Antibody Fv changes against a Bet v1-like protein

The target, a Bet v1-like protein from Kickxellaceae: MSTTHNTESRVIKAPASKVWEVLRAQDFRFWSLVKCVEFSSTPSDVGGIRTTMFVDGTVQKHRLVELSEVARSLTYEIVESEPAAPSLSAQHTLRVFHVSTDDTAFVQWSSDYSSDSSLETVMDAKFKKLDALAELAKATEN

The starting Fv: VH: QITLKESGPTLVKPTQTLTLTCTVSGFDLTHYPVHWIRQPPGKALEWLGVIYLNGSTNYNAAFMSRLTITKDNSKNQVVLTMNNMDPVDTATYYCARALSLLGLFIYWGQGTLVTVSS VL: DIQMTQSPSSLSASVGDRVTITCKASQDIIDKLAWYQQKPGKAPKLLIYDASNRFTGVPDRFSGSGYGTDFTFTISSLQPEDIATYFCQQRRSLPLTFGQGTKLEIK

The two are predicted to dock like this:
């Protein structure tokens, strides 16, 4: 299995617009592993930095690379991490698709890592994404 | 290869303090939390607590009055201290590393049986 | 704290039988339930994560299902090497809590 790409996904029984509103805020208040997020600028500003503090003590600075309201997509990269991240140049994308047959949302969270990322790093990222997607479902499906 | 190994006394008298050391290899304590979990003979596993990357801890409330977890990143050691041991504390004690912060425990030490008796 | 109640506490079955074990959470845990196998004198081994997903290298005969509070673990065709204690674990919130286990014997 390649260690350069990871995609996790979930069908959430809520309208795509509702799920997107939660994700586009970029504060991740739905995710119990995130302690807080601090923005250096307006959250929608491309090139803007947010600082994400995790409950385990990890602190990361994320730069917004792309935001599309039409596509319901955002892409970010990690530009600083304490402790140091093995793949700071990786791009991470959240996308929300409308599922027309039952008016639900299909959410993808994908990452493209540099070729030097370990399998263990990719596996840890996988489970973090699965956890976050489950909590997103809980927060939006009410 | 990721390994964890518990070491310390196997016999403790009631009221004494238990100190167990988990020595880790193959991963960095500055990047991964370590958990302590125990299993009384024939009974369910009990989660005791976790020490995070930055040294902060979260303890099971049932044990927090007498439980301390510390670590030394340079020695690759995580230390469990439990005060005022009682015969009901007889158990196999494990240190473990999870794949996520909320515990998919893939990597376990072999466990060490601690018997509390007079 | 989220309590995990597992049933049955013990089970005896023949090779080739279908085995079913249930686990109930005292609160909604979404799909954040894992199943472990523990052989005597050994540390637990992860079999199923997030209710229904087999961990790497786990044989197809092991499966799980459930959502919310009610969860089921199944061995589709029991093998001699499956003698062990099986238990669930919720990972929705701290403190992490475990079922009391189901001791599985062949016969």
């Amino acid at each position: 299995m390649s260690t350069t790409h990871n995609t996790e996904s979930r069908v959430i029984k809520a309208p795509a617009s509702k799920v997107w509103e939660v994700l586009r805020a970029q504060d991740f208040r739905f995710w119990s592993l995130v302690k807080c997020v601090e923005f250096s600028s307006t959250p929608s500003d491309v090139g803007g930095i947010r600082t994400t503090m995790f409950v385990d003590g990890t602190v990361q600075k994320h730069r917004l690379v792309e935001l599309s309201e039409v596509a319901r997509s955002l892409t970010y990269e990690i530009v600083e991490s304490e402790p140091a991240a093995p793949s700071l140049s990786a791009q991470h994308t959240l996308r929300v698709f409308h599922v027309s047959t039952d008016d639900t949302a299909f959410v993808q969270w994908s990452s493209d890592y540099s070729s030097d990322s370990s399998l263990e790093t990719v596996m840890d990222a996988k489970f973090k994404k699965l956890d976050a997607l489950a909590e997103l479902a809980k927060a939006t499906e009410n | 290869q990721i390994t964890l190994k518990e070491s310390g006394p196997t016999l403790v008298k009631p009221t004494q303090t238990l100190t167990l050391t988990c020595t880790v290899s193959g991963f960095d304590l500055t990047h991964y939390p370590v958990h302590w979990i125990r299993q009384p003979p024939g009974k369910a596993l009990e989660w005791l607590g976790v020490i995070y990357l930055n040294g902060s801890t979260n303890y099971n409330a049932a044990f927090m009055s007498r439980l301390t977890i510390t670590k030394d990143n340079s020695k690759n050691q995580v230390v469990l201290t439990m005060n005022n041991m009682d015969p009901v504390d007889t158990a196999t004690y494990y240190c473990a590393r999870a794949l996520s912060l909320l515990g998919l425990f893939i990597y376990w030490g072999q466990g060490t049986l601690v018997t509390v008796s007079s | 704290d989220i309590q995990m109640t597992q049933s049955p506490s013990s089970l005896s079955a023949s090779v080739g039988d279908r085995v079913t074990i249930t686990c109930k959470a005292s609160q909604d845990i979404i799909d954040k339930l894992a199943w472990y196998q523990q052989k005597p004198g050994k540390a637990p081994k992860l079999l199923i994560y997030d209710a229904s997903n087999r961990f790497t290298g786990v044989p197809d005969r092991f499966s799980g299902s459930g959502y919310g509070t009610d969860f089921t673990f199944t061995i589709s065709s029991l093998q001699p090497e499956d003698i062990a204690t099986y238990f669930c674990q919720q990972r929705r919130s701290l403190p992490l809590t475990f079922g009391q286990g189901t001791k599985l014997e062949i016969k």

The site centres on a helical stretch of the target from Glu120 to Lys138, where charged side chains surround the nonpolar Met123, Phe127 and Ala134. Beside it lie the strand residue Arg10 and loops carrying Leu33, Asp56 and Pro83. Antibody residues are marked VH or VL and numbered sequentially along each chain; unmarked residues belong to the target.

All structures and binding outcomes here are computed, with no experiment behind them. Each mutant is built from and compared with the incumbent, the best design so far.

Q: What does VH p.Tyr52Trp do in CDR-H2?

A: It is predicted to impair binding. VH Tyr52 rests against target Asp56. The bulkier indole may fit that loop poorly, but the mutant cannot be placed reliably, so its contacts are unknown.

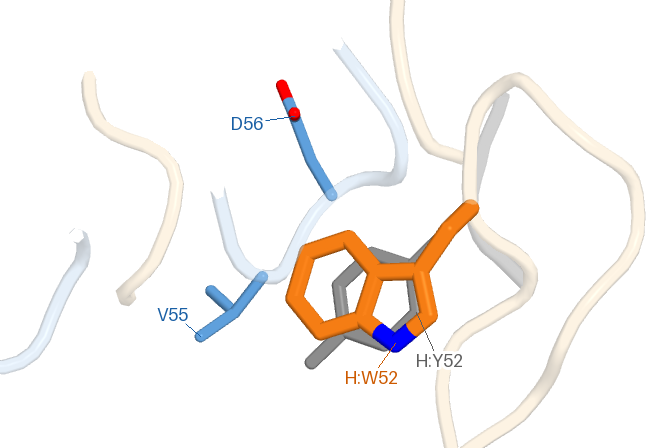
VH p.Tyr52Trp near Val55 and Asp56, with the old side chain gray, the new one orange and target residues blue. Each close-up shows one of several predicted models, with close polar atoms joined by dashes; only those that persist from model to model count as bonds in the text.

Q: How does the CDR-H3 pair VH p.Leu102Tyr/p.Tyr107Glu fare?

A: Predicted affinity decreases. In the incumbent, VH Leu102 grazes Ser32 and Leu33, and VH Tyr107 just reaches Glu120. A glutamate there could repel Glu120, but there is no dependable model of the mutant, and neither change is isolated.

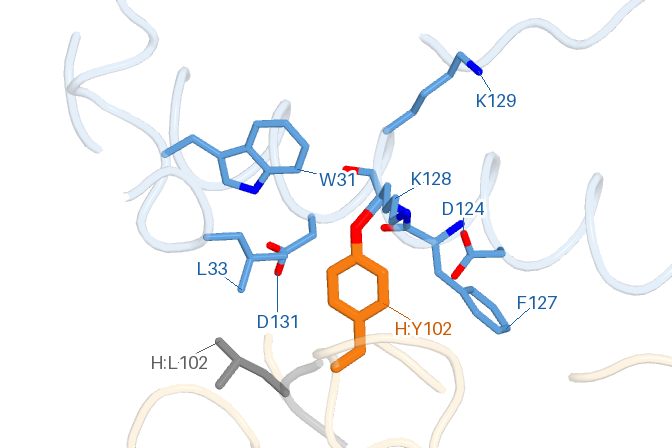
VH p.Leu102Tyr near target Leu33, Phe127, Lys128 and Asp131.

Q: What about VH p.His31Ser in CDR-H1?

A: This change is predicted to be harmful. The histidine lies against Pro83, and serine may be too short to replace that ring contact. The mutant's placement is uncertain.

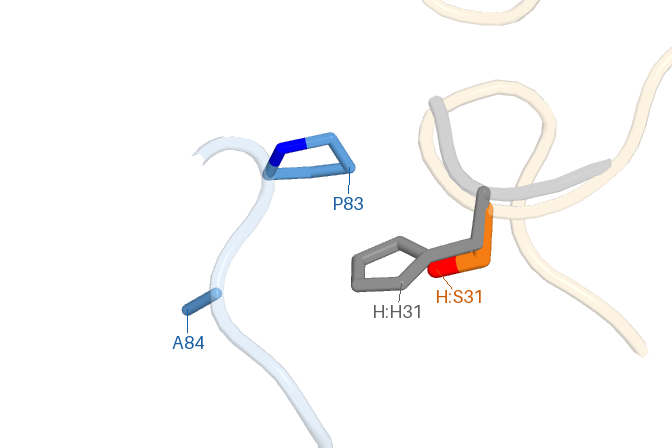
VH p.His31Ser beside target Pro83 and Ala84.

Q: What follows from VH p.His31Leu/VL p.Asp50Lys?

A: The pair is predicted to diminish binding. VL Asp50, in CDR-L2, sits near the like-charged Asp131, so lysine looks attractive on paper. However, it adds positive charge near VL Lys32 and VL Arg91, while the histidine on Pro83 is also replaced. Without a trustworthy structure, either could be responsible.

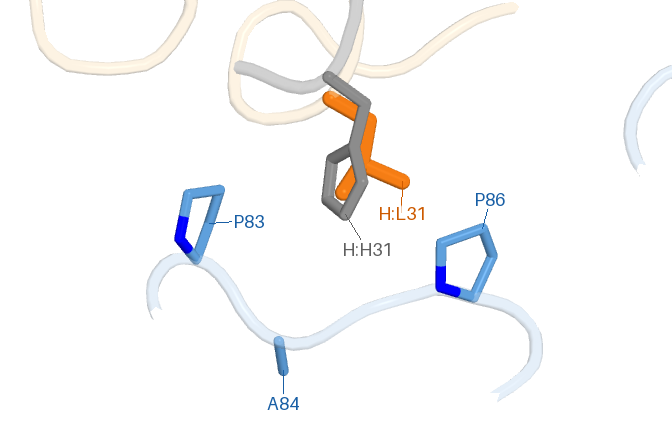
VH p.His31Leu beside target Pro83, Ala84 and Pro86.

Q: How does CDR-H3 respond to VH p.Leu101Asn/p.Tyr107His?

A: Predicted affinity decreases. VH Leu101 leans on Leu33 and Asp56, and VH Tyr107 skims Glu120. The mutant makes the first position polar and shrinks the ring at the second, but its model is too uncertain to show which matters.

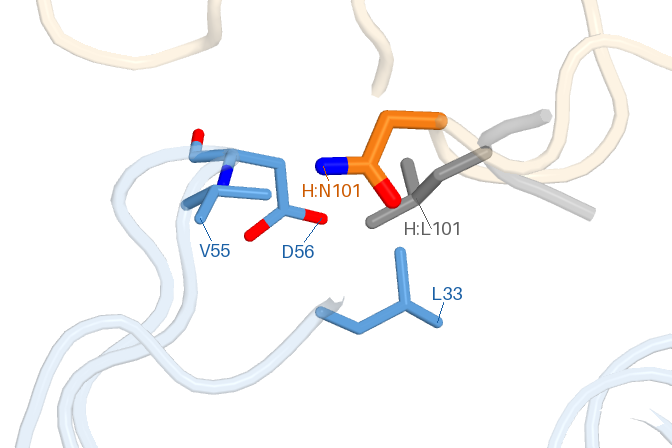
VH p.Leu101Asn near target Leu33, Val55 and Asp56.

Q: And VH p.His31Val/p.Asn54Tyr, across CDR-H1 and CDR-H2?

A: Together they are predicted to impair binding, and no reliable arrangement emerges. VH Asn54 only brushes Asp56 and Gly57, where tyrosine might crowd the target. Losing the histidine's contact with Pro83 is another possible cause.

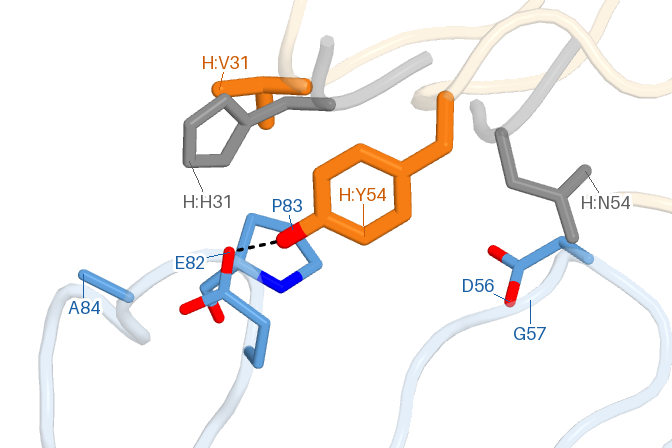
VH p.His31Val/p.Asn54Tyr with target Asp56, Gly57 and Pro83.

Q: What does the charge reversal VL p.Arg91Glu do in CDR-L3?

A: It is predicted to be harmful. The arginine forms a salt bridge with Asp131. Glutamate would presumably turn that attraction into repulsion, although the mutant's geometry remains unresolved.

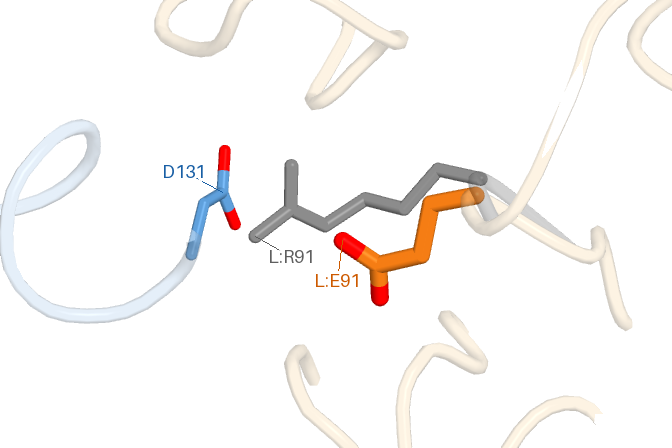
VL p.Arg91Glu beside target Asp131.

Q: What happens with the CDR-H3 neighbours VH p.Leu99Val/p.Ser100Asn?

A: They are predicted to diminish binding. VH Leu99 presses on Phe127, while VH Ser100 lightly touches Phe127 and Asp131. Valine may fall short of the ring, or asparagine may need too much room; no credible complex is available to decide.

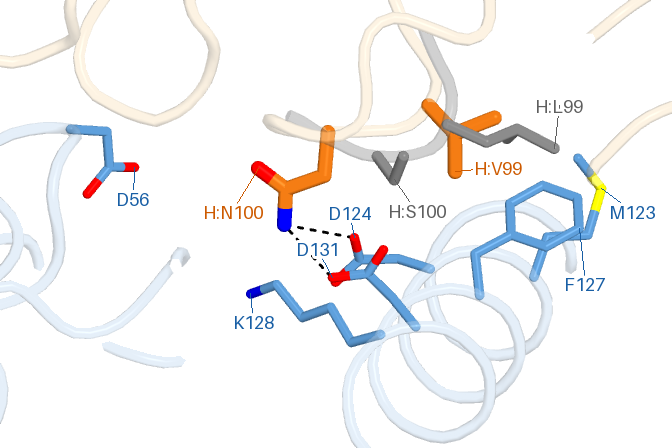
VH p.Leu99Val/p.Ser100Asn near target Met123, Asp124, Phe127 and Asp131.

Q: What does VL p.Asp31Glu do in CDR-L1?

A: Predicted affinity increases greatly, and this mutant replaces the starting design as the incumbent. Both acids form a salt bridge with Arg10, but glutamate's extra methylene may let the Fv settle more comfortably. Elsewhere, VL Lys32 gains a salt bridge with Glu135 while losing its packing against Asp131. VH Leu101 reaches Lys128, and VL Asp50 is no longer close to Asp131 in this model.

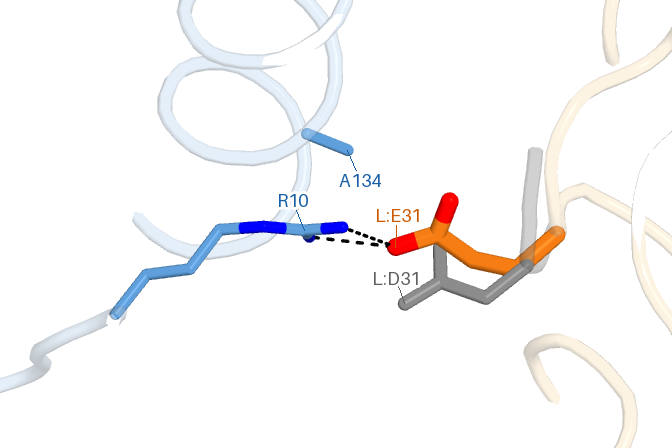
VL p.Asp31Glu with target Arg10 and Ala134.

Q: How does VH p.Leu99Asn compare?

A: It is predicted to be harmless but brings no gain, so the incumbent stays. Here the leucine contacts Met123, Asp124 and Phe127. Asparagine keeps only Phe127, and VH Leu101 loses Lys128, which suggests that the lost contacts contribute little in this setting.

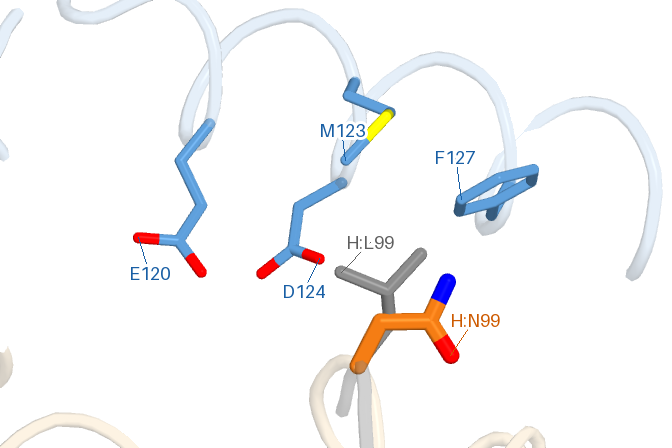
VH p.Leu99Asn near target Glu120, Met123, Asp124 and Phe127.

Q: What comes of VH p.Leu101Ala?

A: It is predicted to improve binding and is carried forward. Leucine lies against Leu33 and Lys128, whereas alanine scarcely reaches Leu33 and Asp56. VH Leu104 also loses its contact with Phe127. These losses do not explain the gain, though less bulk may ease the loop's fit.

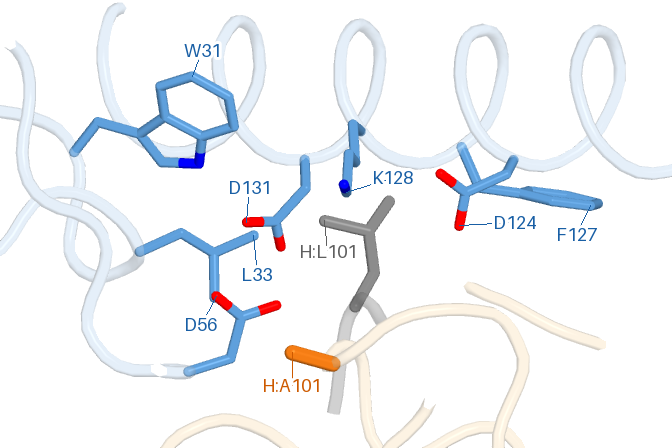
VH p.Leu101Ala among target Leu33, Asp56, Phe127 and Lys128.

Q: What is the effect of VH p.Leu53Ala/p.Leu102Tyr?

A: Predicted affinity decreases sharply. VH Leu53, in CDR-H2, nestles against Asp56, Thr58 and Pro83 and shares a backbone hydrogen bond with Asp56. Alanine retains only a faint touch on Pro83, and VH His31 loses that proline. VH Tyr102 keeps the leucine's contacts with Leu33, Phe127 and Asp131, and VH Leu104 regains Phe127. The lost loop contacts are the likelier cause, although neither change is tested alone.

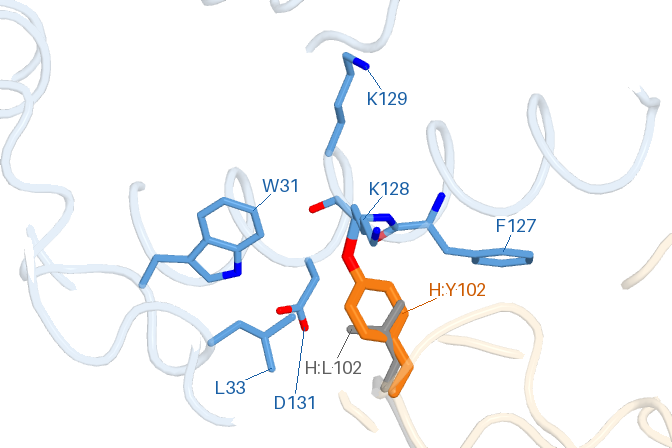
VH p.Leu102Tyr beside target Leu33, Phe127 and Asp131.

Q: What do two aromatic rings, VH p.Leu99Tyr/VL p.Lys32Phe, bring?

A: They are predicted to boost binding, and both join the incumbent. Where leucine meets just Phe127, VH Tyr99 stretches along Glu120, Met123, Asp124 and Phe127 and hydrogen-bonds to Glu120. In CDR-L1, VL Phe32 trades the lysine's salt bridges with Asp131 and Glu135 for packing across those residues and Ala134. VH Ile2 also meets Glu120, VH Tyr107 hydrogen-bonds to it, and VH Leu104 returns to Phe127. Broad rings seem to suit this helical face, but the credit belongs to the pair.

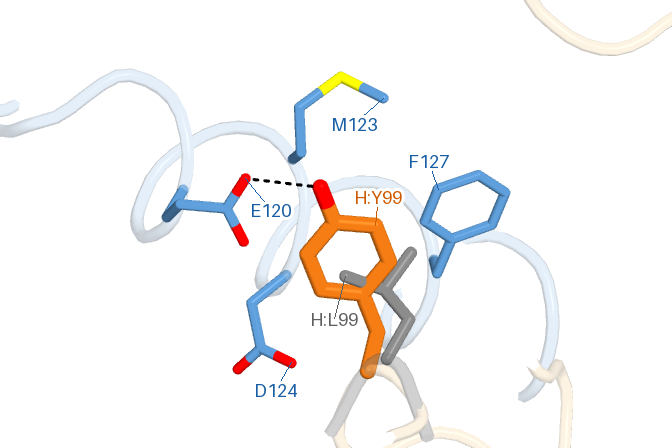
VH p.Leu99Tyr along target Glu120, Met123, Asp124 and Phe127.

Q: How does VH p.Tyr99Phe/VL p.Glu31Gln fare?

A: It is predicted to impair binding severely. Phenylalanine keeps the ring's packing but lacks the hydroxyl for bonding to Glu120. Glutamine touches Ala134 but reduces the Arg10 salt bridge to a hydrogen bond. The contacts that VH Ile2 and VH Tyr107 gained at Glu120 disappear, as does a hydrogen bond from the VH Ser100 backbone to Asp124. Polar interactions therefore appear important, though the two changes cannot be separated.

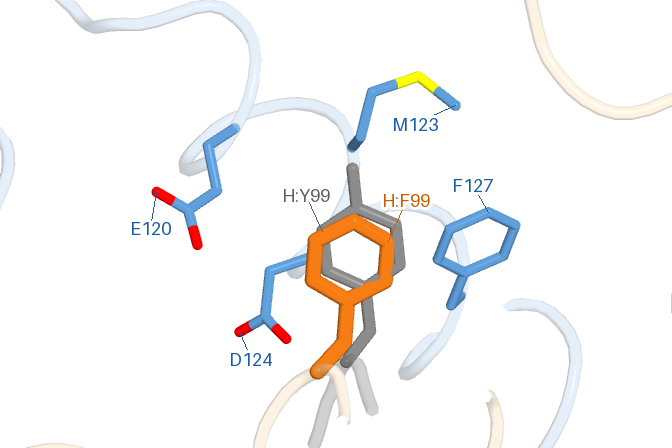
VH p.Tyr99Phe along target Glu120, Met123, Asp124 and Phe127.

The best design overall carries VH p.Leu99Tyr/p.Leu101Ala and VL p.Asp31Glu/p.Lys32Phe. Its interface is confidently modelled, and its predicted binding is far better than that of the starting Fv.

Its sequence: VH: QITLKESGPTLVKPTQTLTLTCTVSGFDLTHYPVHWIRQPPGKALEWLGVIYLNGSTNYNAAFMSRLTITKDNSKNQVVLTMNNMDPVDTATYYCARAYSALGLFIYWGQGTLVTVSS VL: DIQMTQSPSSLSASVGDRVTITCKASQDIIEFLAWYQQKPGKAPKLLIYDASNRFTGVPDRFSGSGYGTDFTFTISSLQPEDIATYFCQQRRSLPLTFGQGTKLEIK

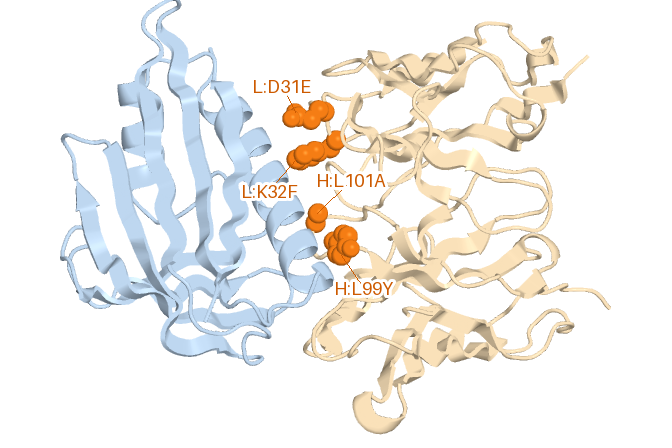
The final complex, with the target pale blue, the Fv pale orange and side chains that differ from the start as orange spheres.

Against this target, the predictions favor nonpolar and aromatic coverage of the helical face, held in place by polar partners. VH Tyr99, VH Leu104 and VL Tyr49 gather around Phe127, joined by a small alanine at VH position 101. VL Ile30 and VL Phe32 cover Ala134. Glu120 takes a salt bridge from VH Arg97 and hydrogen bonds from VH Tyr99 and VH Tyr107.

On VL, the predictions favor complementary charges: glutamate over aspartate at VL position 31 for Arg10, VL Asp28 for Lys138, VL Arg91 for Asp131 and VL Arg92 for Glu135. At the Asp56 and Pro83 loops, they favor keeping VH His31, VH Tyr52 and VH Leu53.

They argue against an acid at VL position 91, tryptophan at VH position 52, serine at VH position 31, and removing the VH Tyr99 hydroxyl together with the VL Glu31 charge. An apparent mismatch can be tolerated: VL Asp50 lies near Asp131 even in the final model.